Mutating a nanobody against the competence protein ComFB

The starting design is a 119-residue nanobody (VHH) that sits on a mostly helical surface of the bacterial competence protein ComFB, using all three CDR loops and part of its framework. All structures and binding effects here are computed, not measured.

Target sequence: MESAGVHNYMEQLVLDQLRLHPDSHAMDVDSREDVACIALNQLAPRYIRHDVDMAFYMAPAEQELLEERVSMALQEAFDKVRSMPRHG

Starting design: QVQLQESGGGLVQPGGSLRLSCAASGFSGNYFGNSWVRQAPGEGREWVSSILRISGITYYADSVKGRFTIARDNVKNTLYLLMDSLKSDDTAVYYCARYRPGSDGSASWGQGTQVTVSS

A model of the two together, with the target as the first chain:
């Protein structure tokens, strides 16, 4: 309970970008979760207390770089999930 | 709370061009990105394009890639969709949306602007 306001910013970025990414709209929930896990496992975590005041935690140029890294990790994750046979 | 208003729709011939605008007013907190979404008669909403707030990374639906361009003007708090090479399949009401970061998909929506492509 004491750490309820602490979040991994990279998880927020991955999930937010998934919501807006065209390839995720054609996937079921299990595949989207696989994409998220694969992408997150390629990214070092970045813990923050609040996402509203990101300028307090990092400069705009760093925020831009992290968004770009997440975009690349997601693209790799989409490619992997699309190339895998499904059990189902 | 942010208020969004689309404009720039109209009737255009196939092959034509339009520029849609979405003005944002009202006080709002942080947002993650902006999107254009369209709805043709008798169909559900179809995502068209998004732009991330910080990096400016853009995404496009396959159906509009190479023909549509999303852009923003952060000073005017305005989102644009430049539509070229319009086809009859592009006929729809176009909405803009602004998404909050880390939310359960919560978004603020505009009222829509009609685009009609016919000869």
């Amino acid at each position: 309970m004491e750490s309820a306001g602490v979040h991994n910013y990279m998880e927020q970025l991955v999930l937010d970008q998934l919501r807006l990414h065209p390839d995720s709209h054609a996937m079921d929930v299990d595949s989207r979760e696989d994409v998220a896990c694969i992408a997150l496992n390629q990214l070092a975590p970045r813990y923050i207390r609040h996402d509203v005041d990101m300028a307090f935690y990092m400069a705009p140029a760093e925020q831009e770089l992290l968004e770009e890294r997440v975009s690349m990790a997601l693209q790799e994750a989409f490619d992997k999930v699309r190339s895998m046979p499904r059990h189902g | 709370q942010v208020q969004l208003q689309e404009s720039g729709g109209g009737l255009v011939q196939p092959g034509g061009s339009l520029r849609l605008s979405c003005a944002a007013s009202g006080f709002s907190g942080n947002y993650f990105g902006n999107s254009w979404v369209r709805q043709a008669p008798g169909e559900g909403r179809e995502w068209v394009s998004s732009i991330l707030r910080i990096s400016g990374i853009t995404y496009y639906a396959d159906s509009v890639k190479g023909r549509f361009t999303i852009a923003r003007d952060n000073v005017k708090n305005t989102l644009y969709l430049l539509m070229d090479s319009l086809k009859s399949d592009d006929t729809a009401v176009y909405y803009c949306a602004r998404y909050r970061p880390g939310s359960d998909g919560s978004a603020s929506w505009g009222q829509g602007t009609q685009v009609t492509v016919s000869s």

Numbering is sequential along each chain, not an antibody scheme. Binder Phe32, Ser50 and Tyr99 gather around target Leu20, while binder Trp47 and Tyr59 cover target Pro22. CDR2 lies against the target helix carrying Glu67, and the CDR3 backbone hydrogen-bonds to target Asp16 and Arg19.

What does N30S+F32A+R100E do? In CDR1, Asn30 has no steady contact and Phe32 rests on target Asp16 and Leu20. Arg100 in CDR3 grazes target Arg19.

Prediction: The variant greatly underperforms the starting design in silico, with no reliable binding pose. Losing the aromatic ring may contribute, but its effect is not isolated.

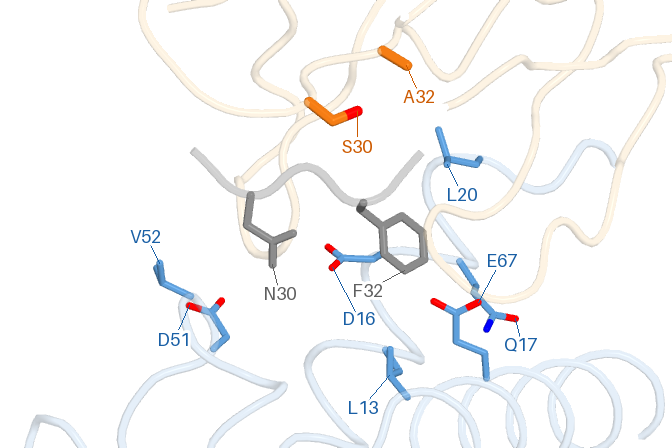
F32A and N30S on the earlier pose near target Asp16 and Leu20, with old side chains gray, new ones orange and target residues blue. In every panel, a dashed line is a polar contact in that particular model; the text follows the consensus of the predictions, so the two can differ.

How does N30F+F32L+S103W fare? It changes the same two CDR1 positions and CDR3's Ser103, whose backbone hydrogen-bonds to target Arg19.

Prediction: It is strongly deleterious in silico, and the nanobody's placement becomes uncertain. Two new bulky rings may be hard to accommodate.

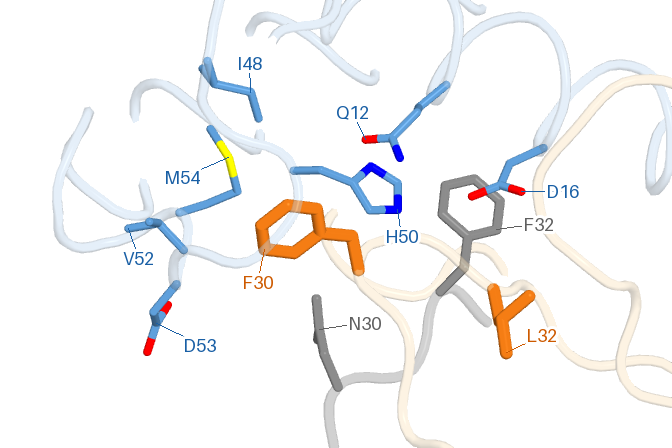
F32L and N30F with target Gln12, Asp16 and His50.

What about I54Y+S103Y? Ile54 in CDR2 lies against target Gln63, Glu64 and Glu67, and binder Ser103 bonds to target Arg19.

Prediction: The modelled interaction gets stronger, making this the best design so far. Binder Tyr54 keeps those neighbors, reaches target Pro60 and adds a backbone hydrogen bond to target Glu67. Binder Tyr103 hydrogen-bonds to target Glu11 and leans on target Leu15. The tyrosines probably widen the interface, and both carry forward.

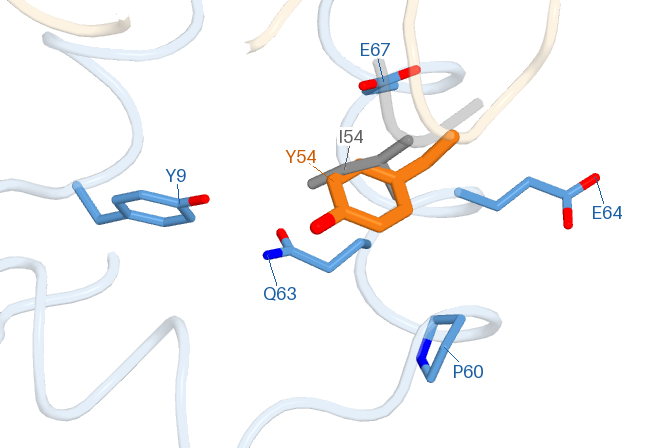
I54Y with target Pro60, Gln63, Glu64 and Glu67.

What follows from N34M+R53P+S106K? Asn34 in CDR1 has no steady contact, Arg53 in CDR2 brushes target Glu67, and Ser106 in CDR3 brushes target Arg19.

Prediction: The variant underperforms the best design so far by a wide margin in silico. Only binder Pro53 makes steady contact, with target Glu67. Proline may strain the CDR2 backbone.

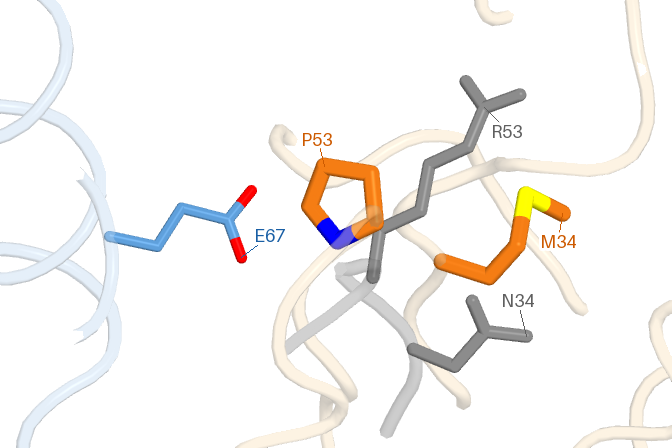
R53P and N34M with target Glu67.

And R53P+Y99L? Binder Arg53 grazes target Glu67, and Tyr99 in CDR3 rests on target Leu20.

Prediction: The pair is predicted to be deleterious. Binder Pro53 meets target Glu67, Leu99 meets target Arg19 and Leu20, and binder Phe32 and Tyr59 gain packing too, so the contacts do not explain the decline.

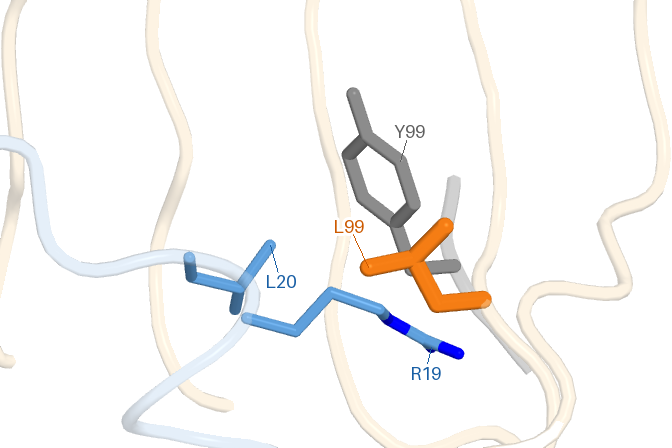
Y99L with target Arg19 and Leu20.

What happens with F32E+Y59D? Binder Phe32 covers target Asp16 and Leu20, and Tyr59 in CDR2 covers target His21 and Pro22.

Prediction: The modelled interaction gets much weaker, and no dependable pose emerges. Carboxylates are probably poor substitutes for rings on this partly nonpolar, partly acidic surface.

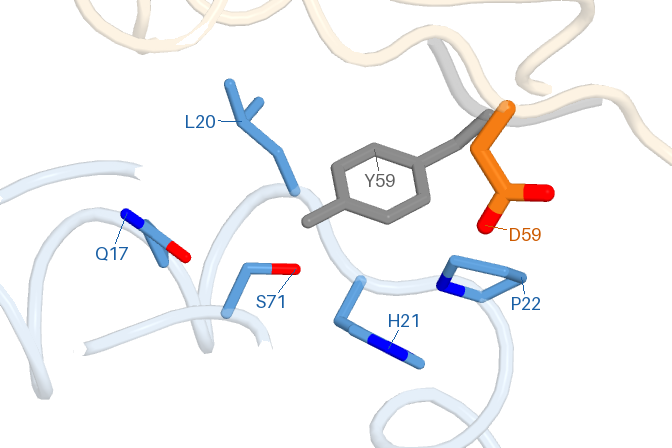
Y59D on the earlier pose, with target His21 and Pro22.

How about S35Y+S50D? Ser35 in CDR1 just reaches target Leu20, while Ser50 in CDR2 sits against it.

Prediction: This is predicted to be highly deleterious, leaving the pose unresolved. Bulk or a buried charge may fit badly beside the target leucine.

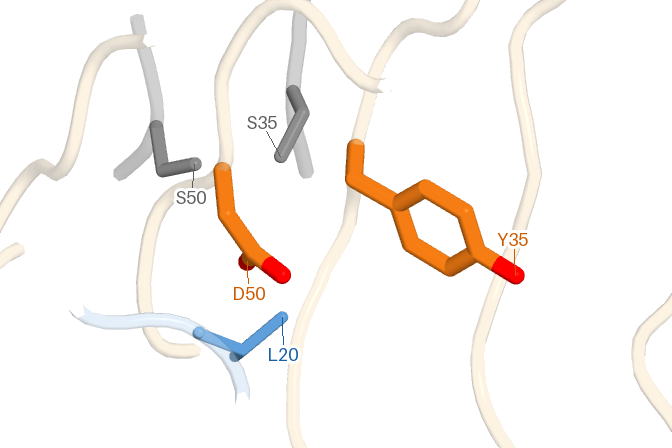
S50D and S35Y with target Leu20.

What does F32K+Y59F+S106D do? Binder Phe32 contacts target Asp16 and Leu20, Tyr59 contacts target His21 and Pro22, and Ser106 skims target Arg19.

Prediction: It underperforms in silico. Binder Phe59 keeps its packing and adds target Leu20, but Lys32 makes only glancing contacts. Binder Gly102 loses its bond to target Asp16, and Tyr103 leaves target Leu15, suggesting that CDR1 and CDR3 both loosen.

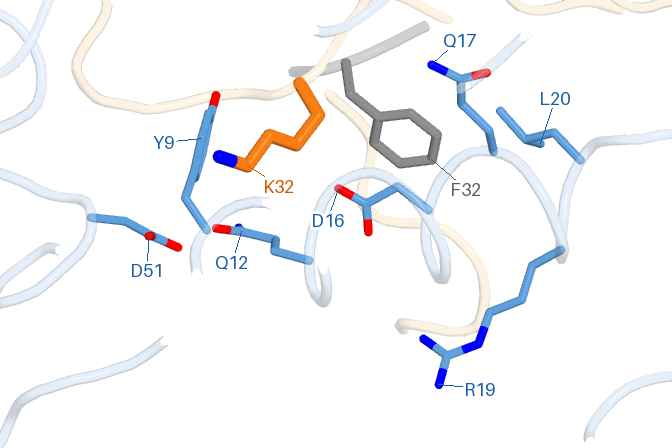
F32K with target Gln12, Asp16 and Leu20.

What comes of R100F+G102F in CDR3? Arg100 grazes target Arg19, and the Gly102 backbone hydrogen-bonds to target Asp16 and Arg19.

Prediction: The modelled interaction weakens sharply. Both rings only skim the target and the glycine's bonds disappear, as does packing of binder Tyr54 on target Pro60 and Tyr103 on target Leu15. The loop may need glycine's flexibility to present its backbone.

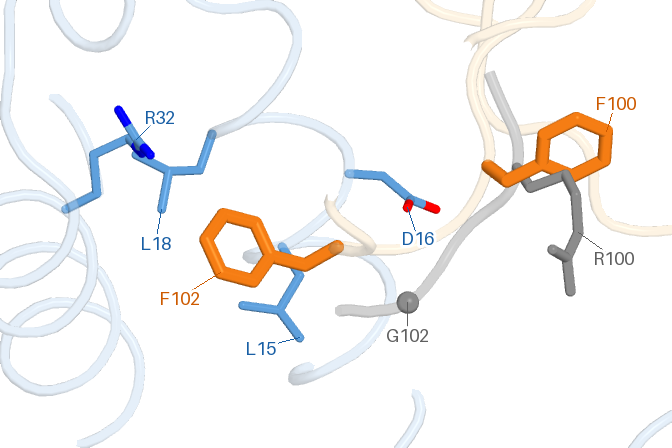
G102F and R100F, with the old binder laid onto the new pose, near target Asp16 and Arg32.

How does F32H+Y59I+P101N fare? Binder Phe32 lies on target Asp16 and Leu20, Tyr59 lies on target His21 and Pro22, and CDR3's Pro101 brushes target Gln12 and Asp16.

Prediction: It underperforms severely in silico and cannot be placed with confidence. Altered ring packing or a floppier CDR3 could be responsible.

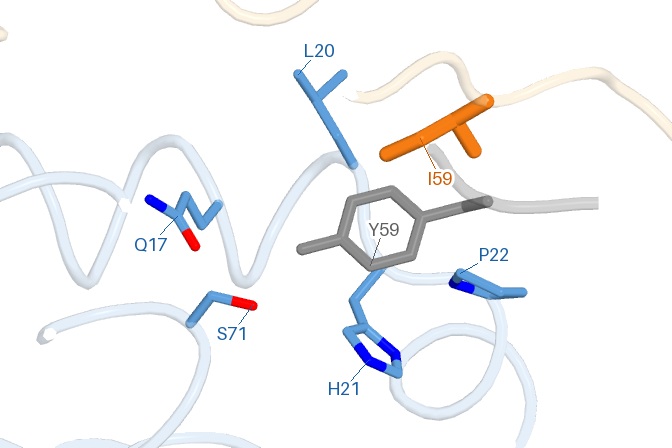
Y59I with target Gln17, His21 and Pro22.

What about R53G+Y54L in CDR2? Arg53 grazes target Glu67, and Tyr54 spans target Pro60, Gln63, Glu64 and Glu67.

Prediction: The pair is predicted to be strongly deleterious. Binder Gly53 still grazes target Glu67. Leu54 keeps the backbone bond but loses packing on target Pro60 and Glu67, so shorter reach may matter, as may a more mobile loop.

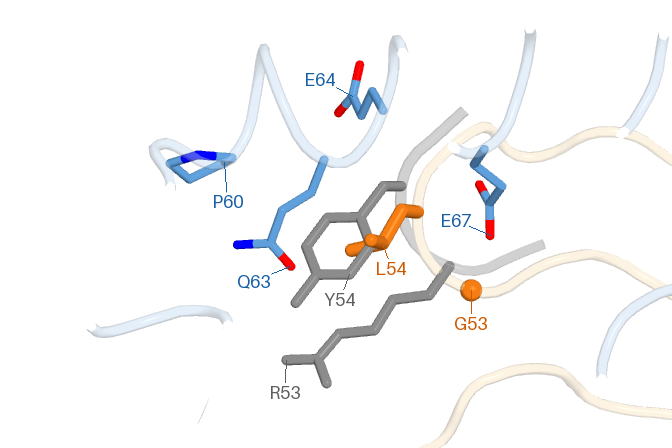
Y54L and R53G with target Pro60, Gln63, Glu64 and Glu67.

What is the effect of S50W+G105W+S106Q? Binder Ser50 touches target Leu20. In CDR3, Gly105 bonds through its backbone to target Arg19, which Ser106 skims.

Prediction: The modelled interaction is far weaker, with no settled pose. Tryptophan is probably too large for one or both of these close approaches.

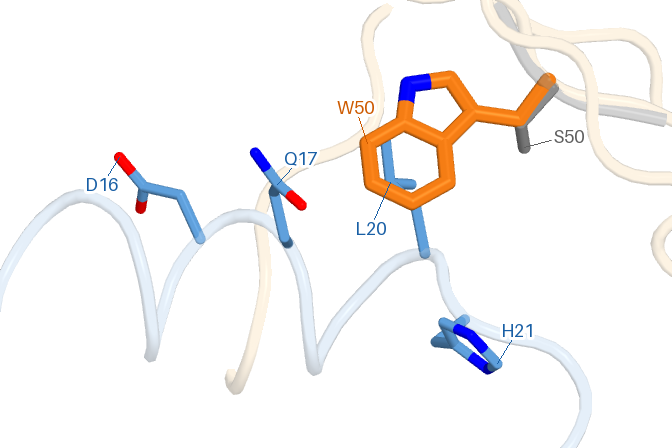
S50W on the earlier pose, with target Gln17, Leu20 and His21.

And Y54K+Y99E? Binder Tyr54 lies along the target helix from Pro60 to Glu67, and Tyr99 rests on target Leu20.

Prediction: The variant greatly underperforms in silico, and its position is uncertain. Lysine might suit the nearby target glutamates, but losing two rings and putting charge beside a leucine plausibly costs more.

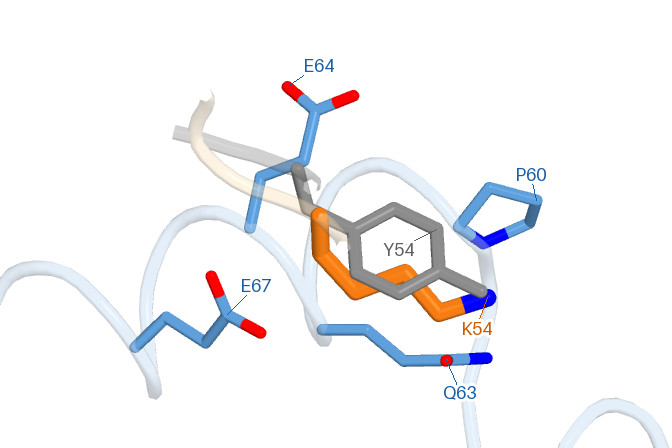
Y54K with target Pro60, Glu64 and Glu67.

What does F32A+Y99L do? Both original binder rings touch target Leu20, and Phe32 also meets target Asp16.

Prediction: A large deleterious effect is predicted. Binder Leu99 lies against target Arg19 and Leu20, but Ala32 has no steady contact and Ile57 leaves target Glu68. In this design, removing both rings may leave too little packing around target Leu20.

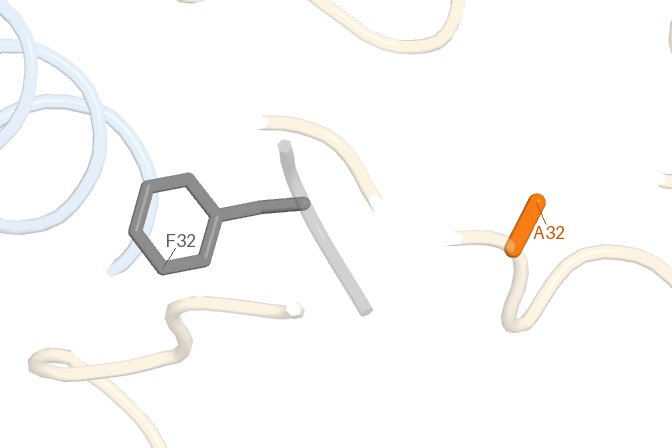
F32A, with the old binder laid onto the new pose and no target residue close enough to draw.

How about Y54H+Y59E? Binder Tyr54 covers the target helix around Gln63, and Tyr59 covers target His21 and Pro22.

Prediction: The modelled interaction gets much weaker, without a trustworthy pose. Smaller, more polar side chains may sacrifice packing at both CDR2 sites.

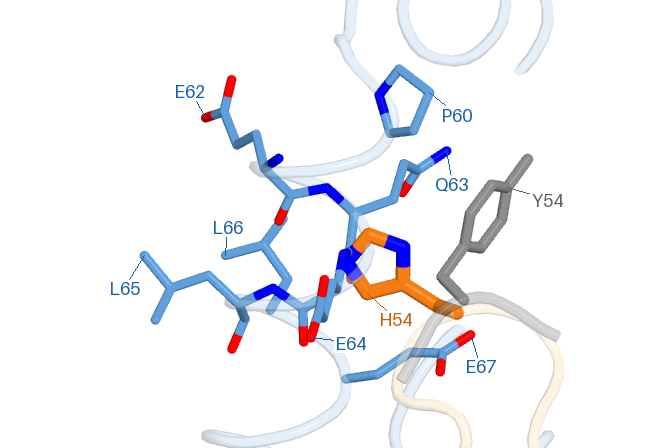
Y54H on the earlier pose, with target Pro60, Gln63 and Glu67.

What happens with Y54L+S55R+G102D? Binder Tyr54 and Ser55 both touch and hydrogen-bond to target Glu67, and Gly102 bonds to target Asp16 and Arg19.

Prediction: It is highly deleterious in silico, leaving no clear binding arrangement. Arginine may not fit the serine's bonding geometry, and the new aspartate could repel target Asp16.

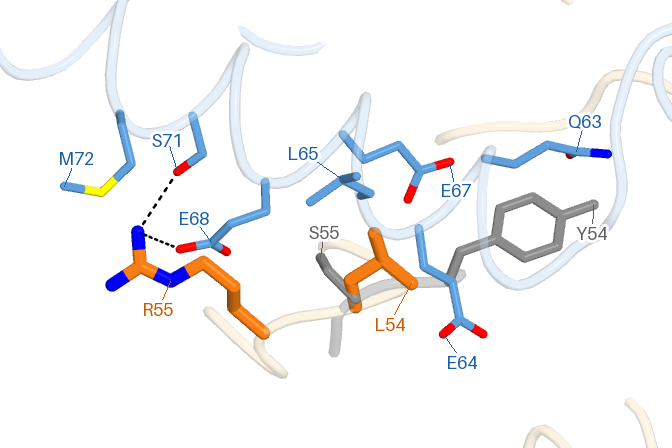
Y54L and S55R with target Glu64, Glu67 and Glu68.

What comes of N34M+A107F? Neither Asn34 in CDR1 nor Ala107 in CDR3 has a steady target contact.

Prediction: The pair is predicted to be beneficial and carries forward into the new best design so far. Binder Phe107 settles on target Arg19 and Leu20, and Met34 grazes that leucine. Binder Ser50 gains a hydrogen bond to the target Leu20 backbone, while target Gln17 gains a bond from binder Tyr59 and packing from binder Phe32. Binder Tyr103 loses target Leu15. Fuller enclosure of target Leu20 is a likely reason, though neither mutation is tested alone.

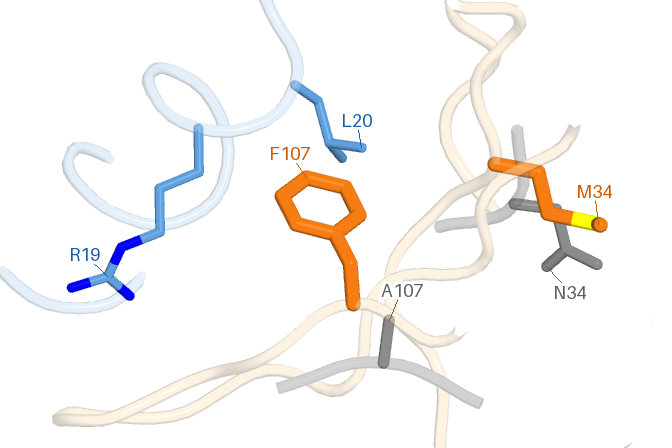
A107F and N34M with target Arg19 and Leu20.

How does F32A+R53H+Y99L fare? Binder Phe32 now touches target Leu13, Asp16, Gln17 and Leu20, and Arg53 grazes target Glu67. Binder Tyr99 lies against target Asp16, Arg19 and Leu20, hydrogen-bonding to the first two.

Prediction: It outperforms the best design so far in silico and is kept. Binder Ala32 touches only target Asp16, His53 still grazes target Glu67, and Leu99 keeps the packing without the bonds, so contacts do not explain the gain. F32A+Y99L was strongly deleterious earlier. Perhaps binder Met34 and Phe107 now compensate for the smaller side chains, or His53 contributes.

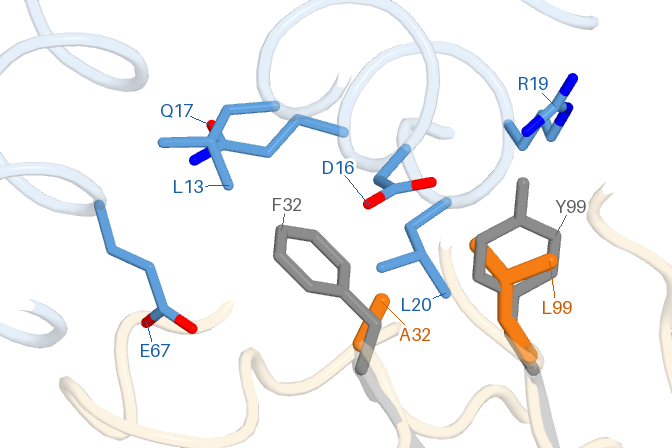
Y99L and F32A with target Asp16, Arg19 and Leu20.

The best design overall carries F32A+N34M+R53H+I54Y+Y99L+S103Y+A107F. It far outperforms the starting design in silico, and its interface is confidently predicted.

Final design: QVQLQESGGGLVQPGGSLRLSCAASGFSGNYAGMSWVRQAPGEGREWVSSILHYSGITYYADSVKGRFTIARDNVKNTLYLLMDSLKSDDTAVYYCARLRPGYDGSFSWGQGTQVTVSS

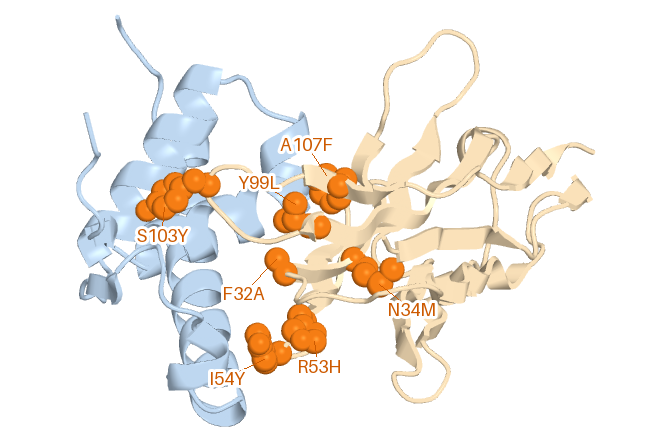
The final complex, with the target pale blue, the binder pale orange and mutated side chains as orange spheres.

What does ComFB want from a binder? The predictions favor hydrophobic packing around target Arg19 and Leu20, supplied by binder Leu99 and Phe107, with a small Ser50 bonding to the target backbone. They favor binder tyrosines at 54 along the target's Pro60 to Glu67 helix, at 59 over target His21 and Pro22, and at 103 beside target Glu11. Binder Ser55 and Gly102 supply hydrogen bonds, and Trp47, Leu52 and Ile57, never varied, add packing.

The predictions disfavor combinations that put bulk or charge at binder positions 50 or 102, acids at 59 or 99, proline at 53, or a smaller side chain in place of Tyr54. These mutations all come in groups, and context matters: binder Ala32 with Leu99 is favored only in the design that also has Met34, His53 and Phe107.